# Reshaping a Helical Binder for the Regulator MraZ

The surface covered here is a greasy hollow with a charged rim. The target is the transcriptional regulator MraZ from Lentisphaerota, a member of a family of bacterial DNA-binding proteins. Two of its helices and the edge of a strand line the hollow with phenylalanine, leucine and alanine, a row of arginines runs along one side, and a helix near the end of the chain closes the other. The binder is an 86-residue bundle of three helices.

Target sequence: MDEIFFFGAYEHALDGQGRVAIPSEWRRREGETRLILFQGSNSDLLLFPFESFRDFLIKAQKISFADPAAQRALQRFGARARDCRCDKQGRIRLEKAHLDAVGITGQVMMVGGVTHIKLCSPKNWNPDLDAGDGDAEIQKINESDNELIKQLMNHLNG

Starting binder sequence: SSESPRDQNIVLLRVEFMFDVFEEIFERAAAAGPSLIEEAFERSRSLARRTVAEVSRDLGLSPETSRAFLAALEREAERLHRRFSS

Co-folded model of the target and the binder:
Amino acid sequence: MDEIFFFGAYEHALDGQGRVAIPSEWRRREGETRLILFQGSNSDLLLFPFESFRDFLIKAQKISFADPAAQRALQRFGARARDCRCDKQGRIRLEKAHLDAVGITGQVMMVGGVTHIKLCSPKNWNPDLDAGDGDAEIQKINESDNELIKQLMNHLNG
Amino acid sequence: SSESPRDQNIVLLRVEFMFDVFEEIFERAAAAGPSLIEEAFERSRSLARRTVAEVSRDLGLSPETSRAFLAALEREAERLHRRFSS
Repeated sequence: MDEIFFFGAYEHALDGQGRVAIPSEWRRREGETRLILFQGSNSDLLLFPFESFRDFLIKAQKISFADPAAQRALQRFGARARDCRCDKQGRIRLEKAHLDAVGITGQVMMVGGVTHIKLCSPKNWNPDLDAGDGDAEIQKINESDNELIKQLMNHLNG
Repeated sequence: SSESPRDQNIVLLRVEFMFDVFEEIFERAAAAGPSLIEEAFERSRSLARRTVAEVSRDLGLSPETSRAFLAALEREAERLHRRFSS
């Protein structure tokens, strides 16, 4: 299995070219680490494994084939995505417009959502809400279900 | 049954896609005439229910996850309904 679980939270600096290193634990052991940067509708900046995003797009293209609204929606959806490939040093480049949208200036907080990564300013990260006590690896696996529900509930509250 | 990491990403991305679909439905209805906004709302809600039922069945989503998924889609349809009805 080549699945990567995104546990933990890391704070890394942007370099002078707007690049940030992806933690080695979150990179593939062999081959290219390829992520999709996605601008979420609730002002989140997310990184998904390429494979997850590809699997979704295959389904979305089938849905959109017979419905003009879905076809235009797919264009709008795709415009919110950017291909991000790690370089040899494990870095990805982040565009200024994306960084500005979430208030990232010099330090990037990369928060593991188990199945994806959330990027935010360290000023916006509240670690008191992160449950990391005890058997953290088992808790993080169980928390993946809770994380999806939390993301869905965030849309309800927003 | 727990959702796999891939299934969770699929649900999250499907929500974002459906938000774009609803916006397209409302924008087209508004362009065609304000009397069509109620139809856009009904269509979006119907599509939300069918989408959640289909995805929940295909991925084996828990009842709790399915309810949150539907609520997120219905809230967006309601938000757009208010926006385009003003």

The binder's first helix did most of the work. Its Leu13 and Phe17 sat among the target's Phe48, Phe53, Phe56 and Phe77, while its acidic residues faced the target's Arg72, Arg76 and Arg80. The third helix leaned on the target's closing helix, around Leu148, Leu152 and Leu156. The second helix contributed little beyond a salt bridge from Arg43 to the target's Asp67.

Structures and outcomes alike were computed by a structure prediction model, and no experiment has confirmed them. In each round, substitutions were made in the binder and compared with the baseline, the best design so far.

## 1. Glutamate 3 to aspartate

Glu3 lay in the loop before the first helix and had no lasting contact with the target. Shortening it to aspartate kept the negative charge. The predicted effect was neutral, and the baseline stayed as it was. Asp3 came near the target's Asp145, a like charge, but at this loose end of the chain that probably mattered little.

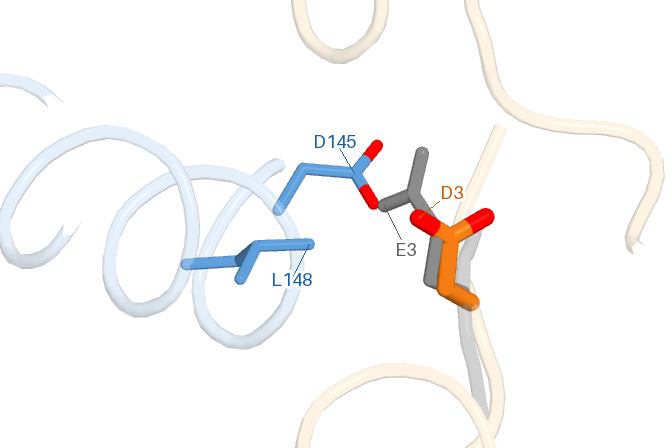
Glutamate 3 to aspartate, with the old side chain in gray, the new one in orange and the target's Asp145 and Leu148 in blue. Only one of the repeated predictions is pictured each time, with dashes for its possible hydrogen bonds; a bond that most other predictions lack is treated as absent in the text.

## 2. Glutamate 24 to leucine, with alanine 71 to tryptophan

Glu24, on the first helix, formed salt bridges with the target's Arg72 and Arg76 and also touched Ala69 and Ala73. Ala71, on the third helix, rested against the target's Leu156. With both substitutions in place, computed binding went down, and the baseline was kept. Leu24 still lay against Arg72, Ala73 and Arg76, and Trp71 reached the target's Met153 as well as Leu156. Leucine cannot pair with arginine's charge, a likely part of the loss, though the two changes were not separated.

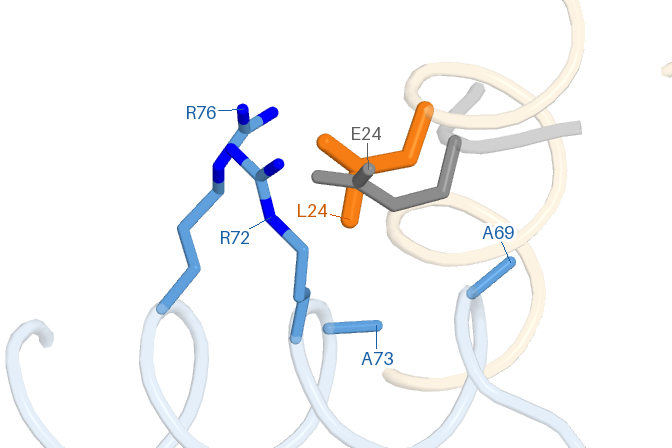
Glutamate 24 to leucine, beside the target's Ala69, Arg72, Ala73 and Arg76.

## 3. Leucine 13 to phenylalanine, with phenylalanine 17 to proline

Both residues sat in the hollow. Leu13 touched the target's Phe48, Phe53, Phe56 and Phe77; Phe17 touched Phe56, Ala60, Ala73, Leu74 and Phe77. The pair was predicted to destabilize the complex severely, so neither was carried forward. The model could no longer place the binder reliably, leaving no new contacts to read. Proline fits poorly within a helix, which may have contributed, but the round cannot divide the blame.

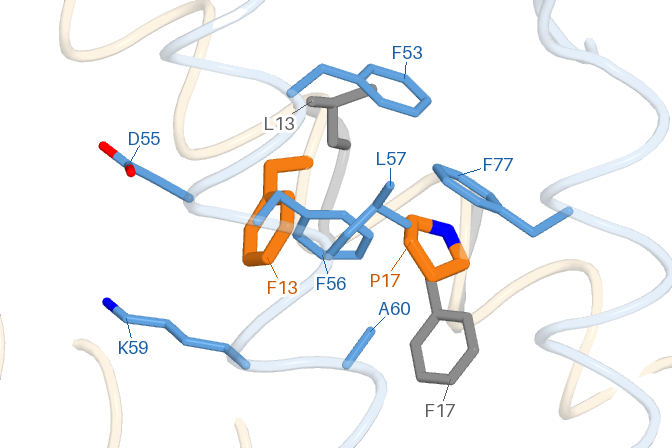
Leucine 13 to phenylalanine and phenylalanine 17 to proline, laid onto the earlier design's pose, with the target's Phe53, Asp55, Phe56, Leu57, Lys59, Ala60 and Phe77.

## 4. Glutamine 8 to leucine, with glutamate 16 to isoleucine

Gln8 touched the target's Thr115 and Leu148. Glu16 had a richer role: a salt bridge with the target's Arg80, hydrogen bonds to Ser41, and contact with Phe38 and Phe77. The double substitution came out far behind in the prediction, and the baseline stood. Leu8 kept only Leu148, while Ile16 kept the two phenylalanines but none of the polar bonds. Losing the charge pairing with Arg80 is a plausible main cause, although glutamine 8 changed at the same time.

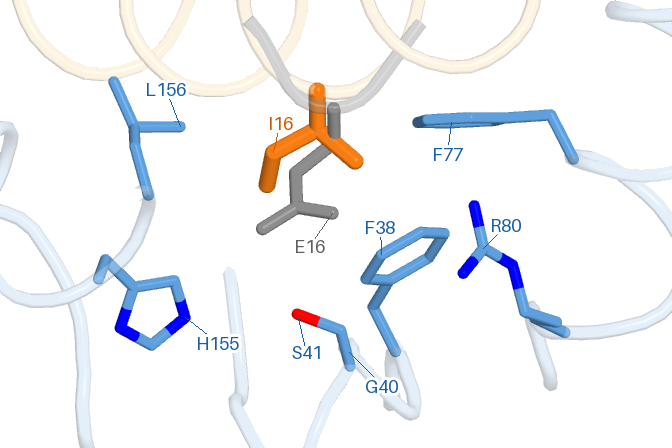
Glutamate 16 to isoleucine, with the target's Phe38, Gly40, Ser41, Phe77, Arg80, His155 and Leu156.

## 5. Threonine 65 to phenylalanine

Thr65, on the third helix, made a small contact with the target's Leu148. Phenylalanine offered far more nonpolar surface to the same helix. Even so, the change was computed to be unfavorable, and threonine remained in the baseline. Phe65 touched Leu148, Ile149 and Leu152, more than its predecessor had. Nearby, Val11 let go of Leu148 and Phe19 moved from His155 to Leu156. The contacts alone do not explain the loss; the bulky ring may have disturbed its neighbors.

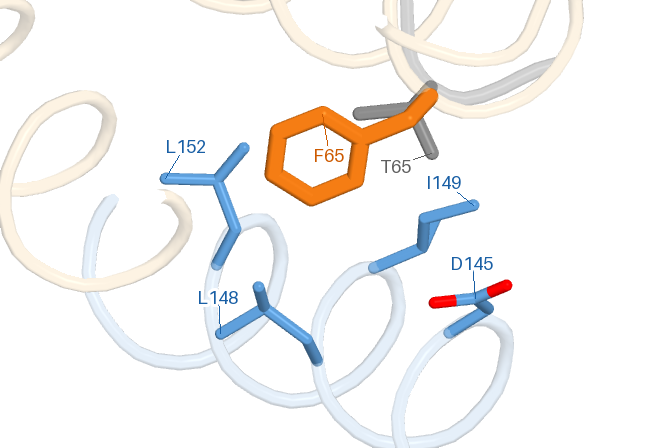
Threonine 65 to phenylalanine, near the target's Asp145, Leu148, Ile149 and Leu152.

## 6. Glutamate 3 to proline, with leucine 13 to alanine

Glu3 still had no firm partner on the target, whereas Leu13 sat among four of its phenylalanines. This round paired a rigid residue in the loop with a much smaller one in the hollow. Computed binding fell steeply, and both changes were dropped. Again the binder had no dependable placement, so its contacts cannot be compared. Alanine would fill much less of the space than leucine, a likely contributor, but proline 3 was never tested alone.

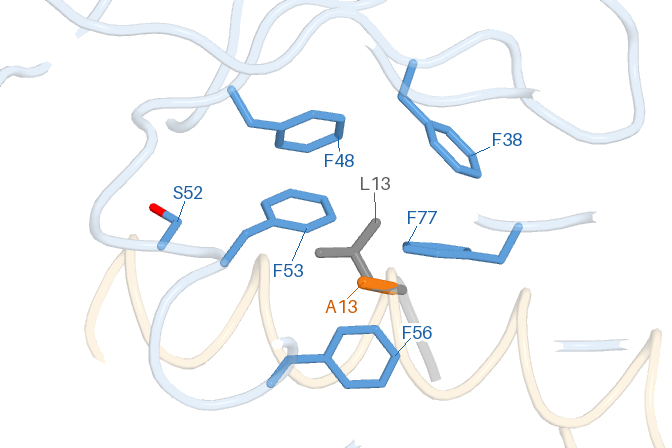
Leucine 13 to alanine, with the target's Phe38, Phe48, Ser52, Phe53, Phe56 and Phe77.

## 7. Arginine 75 to phenylalanine

Arg75, on the third helix, lay against the target's Leu156, and its side chain hydrogen-bonded to the backbone of His155, Leu156 and Gly158. Phenylalanine could keep the first contact but not the bonds. The prediction showed no real difference, and the baseline kept its arginine. Phe75 did stay against Leu156. Nonpolar contact perhaps made up for the lost hydrogen bonds.

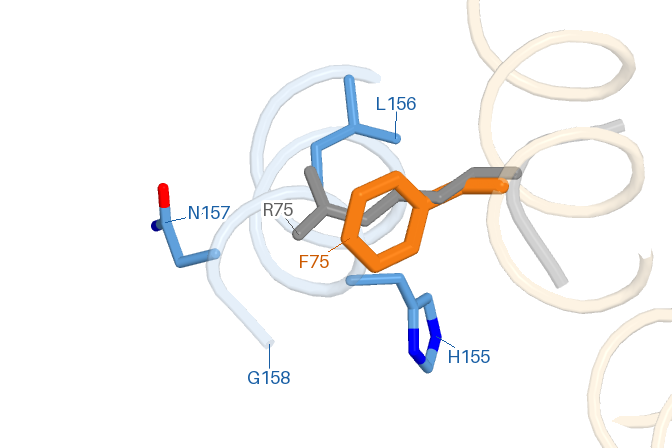
Arginine 75 to phenylalanine, at the target's His155, Leu156, Asn157 and Gly158.

## 8. Leucine 12 to serine

Leu12, on the first helix, touched the target's Leu148 and Gln151. Serine is smaller and polar. The substitution was predicted to destabilize the complex, and leucine was retained. Ser12 formed a hydrogen bond with Gln151 but lost Leu148. One new polar bond probably did not repay the nonpolar contact given up.

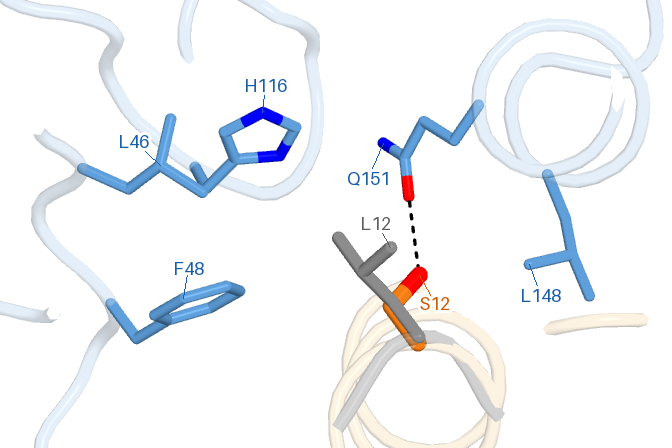
Leucine 12 to serine, with the target's Leu46, Phe48, His116, Leu148 and Gln151.

## 9. Glutamate 3 to lysine

The loop residue Glu3, without a steady partner on the target, was now given the opposite charge. Computed binding held level, and the baseline did not change. Lys3 found no steady partner either. A side chain that touches nothing would be expected to have little influence.

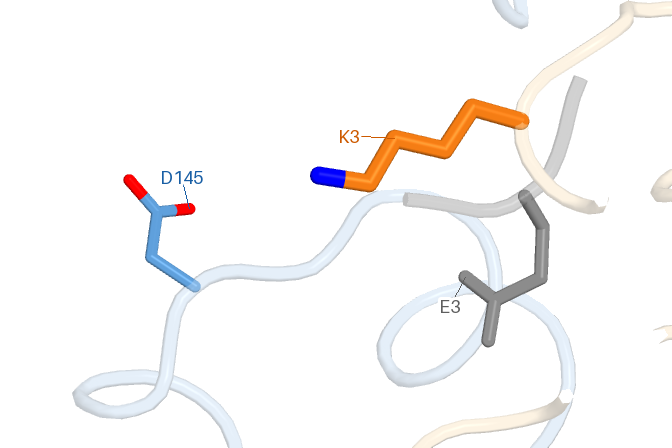
Glutamate 3 to lysine, near the target's Asp145.

## 10. Arginine 14 to methionine

Arg14, on the first helix, touched only the target's Phe56, at the edge of the hollow. Methionine is uncharged and flexible. The predicted effect was positive, and Met14 entered the baseline. It met Lys59 and Ile63 as well as Phe56, and the binder's Ile10 gained contact with the target's Asp55, Phe56 and Lys59. A nonpolar side chain probably suits this patch better than a positive one close to Lys59.

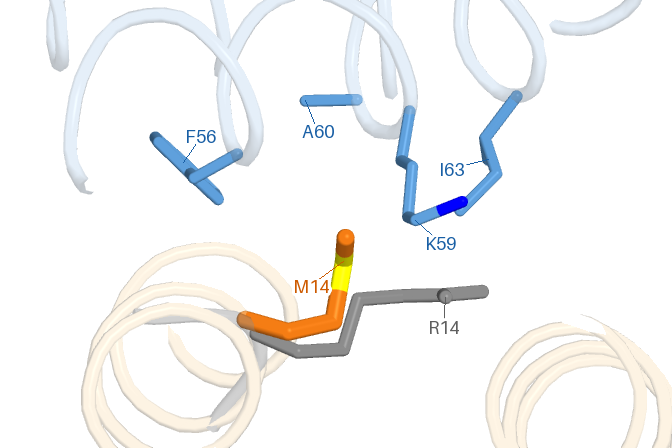
Arginine 14 to methionine, with the target's Phe56, Lys59, Ala60 and Ile63.

## 11. Phenylalanine 17 to isoleucine, with glutamate 24 to arginine

In the new baseline, Phe17 still filled the hollow beside the target's Phe56, Ala60, Ala73, Leu74 and Phe77, and Glu24 still paired with Arg72 and Arg76. The combined change was computed to be strongly unfavorable and was not adopted. Ile17 kept most of the old contacts but lost Ala60. Arg24 now faced Arg76 with a like charge, so repulsion probably contributed, though the loss of the aromatic ring cannot be ruled out.

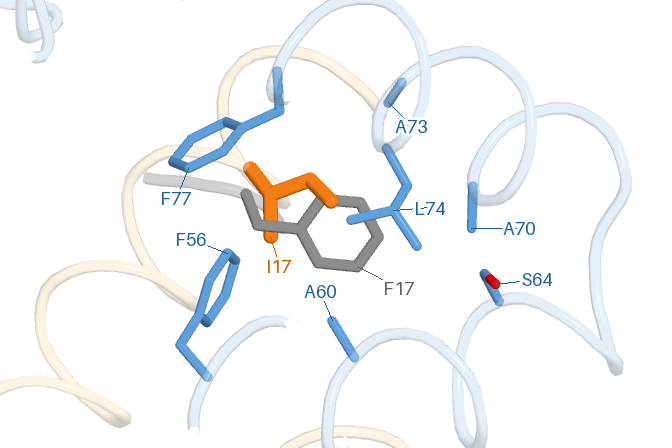
Phenylalanine 17 to isoleucine, with the target's Phe56, Ala60, Ser64, Ala70, Ala73, Leu74 and Phe77.

## 12. Glutamine 8 to phenylalanine

Gln8 touched the target's Thr115 and Leu148. Phenylalanine brought a large aromatic ring to the same place. The design came out even with the baseline, which kept glutamine. Phe8 added Gln151 and Leu152 to the old contacts, but Leu12 gave up Leu148 and Gln151 for Phe48 and His155. Gains at one position may have been offset by shifts at its neighbors.

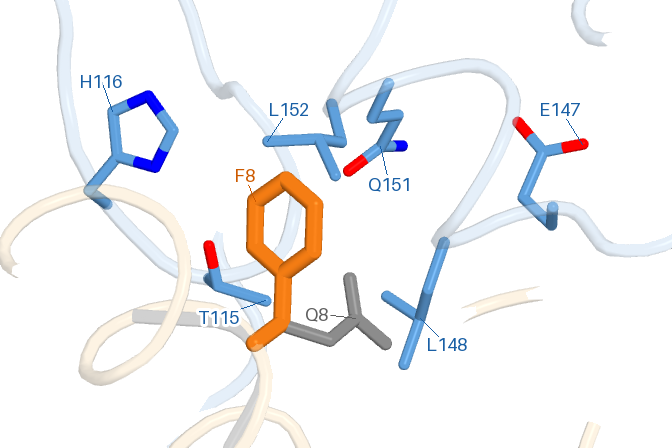
Glutamine 8 to phenylalanine, with the target's Thr115, His116, Glu147, Leu148, Gln151 and Leu152.

## 13. Valine 21 to isoleucine

Val21 lay against the target's Ala70 and Ala73. Isoleucine is only one carbon larger. No meaningful change was predicted, and valine stayed. Ile21 touched the same two alanines, so the extra carbon apparently found little new to do.

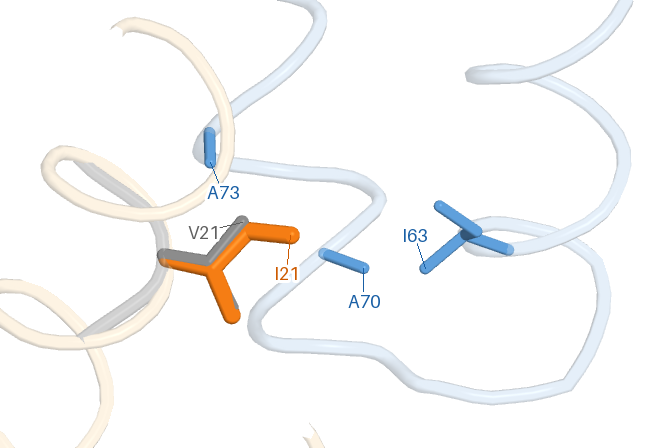
Valine 21 to isoleucine, beside the target's Ile63, Ala70 and Ala73.

## 14. Aspartate 20 to glutamate

Asp20 formed a salt bridge with the target's Arg80. Glutamate kept the charge on a longer side chain. The modelled effect was negligible, and the baseline kept aspartate. Glu20 bridged both Arg76 and Arg80 and touched Ala73, while Glu16 lost its contact with Ser41. The contacts do not show why the additional salt bridge brought no benefit.

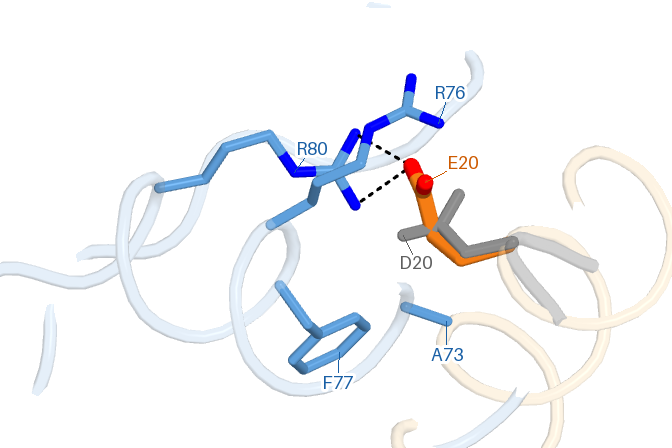
Aspartate 20 to glutamate, with the target's Ala73, Arg76, Phe77 and Arg80.

## 15. Leucine 12 to phenylalanine, with leucine 47 to tyrosine

Leu12 touched the target's Leu148 and Gln151, while Leu47, on the second helix, had only a glancing contact with Asp67. Both were replaced by aromatic residues. The pair was predicted to stabilize the complex, and both joined Met14 in the baseline. Phe12 turned to the target's Leu46, Phe48 and His155. Tyr47 touched Asp67 and Ala70, and its side chain hydrogen-bonded to the backbone of Ile63. Added aromatic contact probably helped, but the two contributions were not separated.

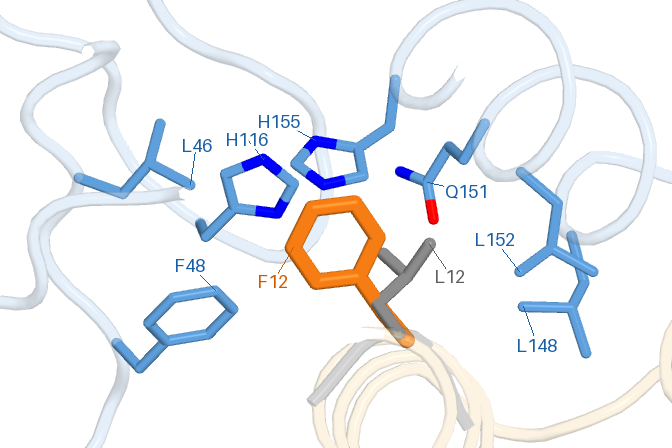
Leucine 12 to phenylalanine, with the target's Leu46, Phe48, His116, Leu148, Gln151, Leu152 and His155.

## 16. Methionine 14 to glutamate

Met14 now touched the target's Phe56, Lys59, Ala60 and Ile63. Glutamate put a negative charge in its place. Computed binding went down by a large margin, and methionine stayed. Glu14 kept only Phe56, and Ile10 lost Phe56 and Lys59. A charged side chain is probably a poor match for this largely nonpolar patch, even with Lys59 nearby.

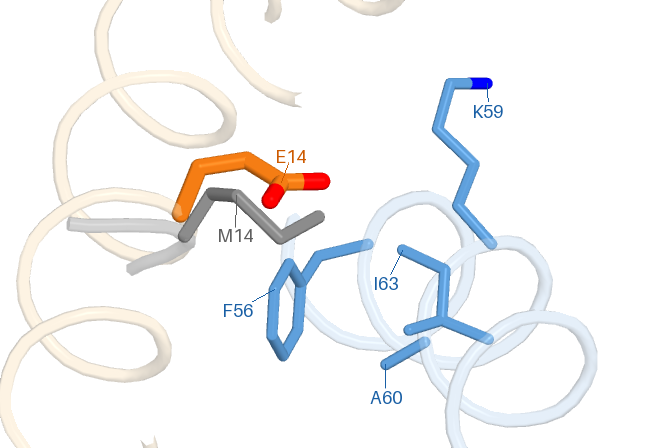
Methionine 14 to glutamate, with the target's Phe56, Lys59, Ala60 and Ile63.

## 17. Glutamate 54 to aspartate

Glu54, on the second helix, only grazed the target's Ile63. Aspartate shortened the side chain and kept its charge. The prediction scarcely moved, and the baseline was unchanged. Asp54 had no lasting contact at all, which fits a position with little part in the interface.

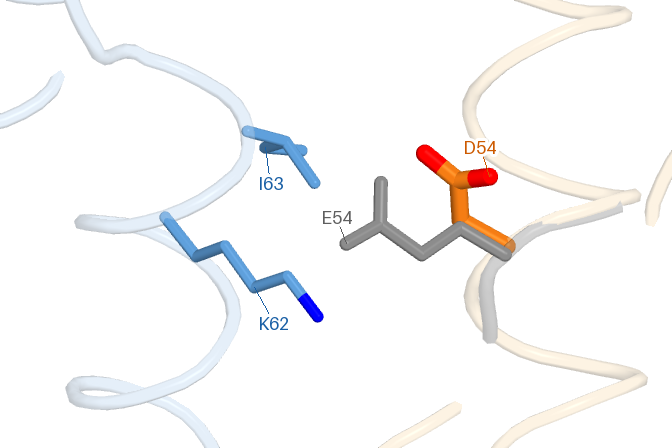
Glutamate 54 to aspartate, near the target's Lys62 and Ile63.

## 18. Arginine 28 to asparagine

Arg28, near the end of the first helix, lay against the target's Arg72 despite their like charges. Asparagine removed the charge and much of the length. The result was level with the baseline, which kept arginine. Asn28 made only slight contact with Ala69. Relief from repulsion may have balanced the lost contact.

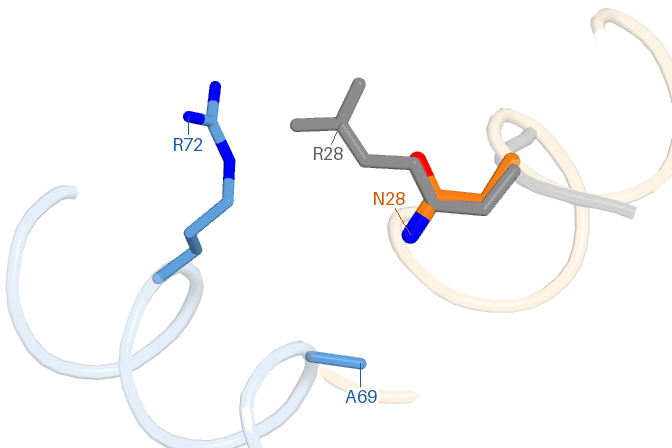
Arginine 28 to asparagine, beside the target's Ala69 and Arg72.

## The final design

The overall best was the baseline from round 15, carrying methionine 14, phenylalanine 12 and tyrosine 47. It was predicted to bind better than the starting design, with a confidently modelled interface.

Final binder sequence: SSESPRDQNIVFLMVEFMFDVFEEIFERAAAAGPSLIEEAFERSRSYARRTVAEVSRDLGLSPETSRAFLAALEREAERLHRRFSS

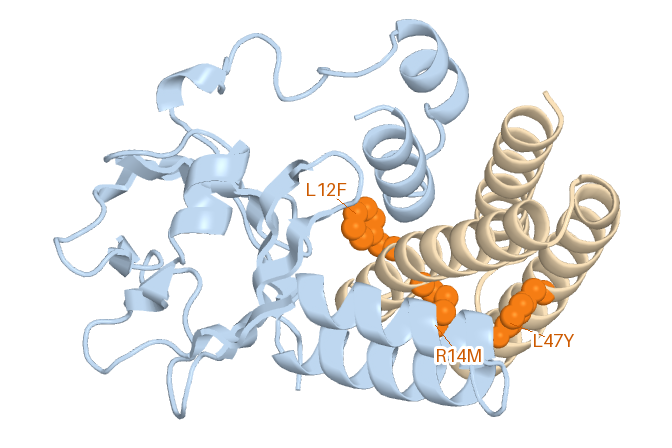
The whole final complex, with the target in pale blue, the binder in pale orange and the side chains that differ from the start as orange spheres.

## What this target wants from a binder

The predictions favor a first helix with a nonpolar face and an acidic edge. Position 14 gave the clearest lesson: methionine came out ahead of arginine and far ahead of glutamate, so this spot beside the target's Phe56 and Ile63 calls for a flexible, uncharged side chain. Position 12 also favors nonpolar bulk. Serine was unfavorable there, and phenylalanine did well, though only together with tyrosine 47.

Leu13 and Phe17 appear to anchor the helix in the hollow. Every design that altered either one fell far behind, but always with a second substitution, so their separate worth is unproven. The same caution applies to Glu16 and Glu24, which face the target's arginines. The predictions favor keeping both acidic and avoiding a positive charge at 24.

Elsewhere there was more freedom. Positions 3, 8, 20, 21, 28, 54 and 75 each accepted at least one single substitution with little predicted change. Larger side chains were no sure gain: phenylalanine was neutral at 8 and unfavorable at 65, despite touching more of the target in both places. What counted in these predictions was less the number of contacts than a side chain suited to its surroundings: nonpolar in the hollow, acidic beside the arginines.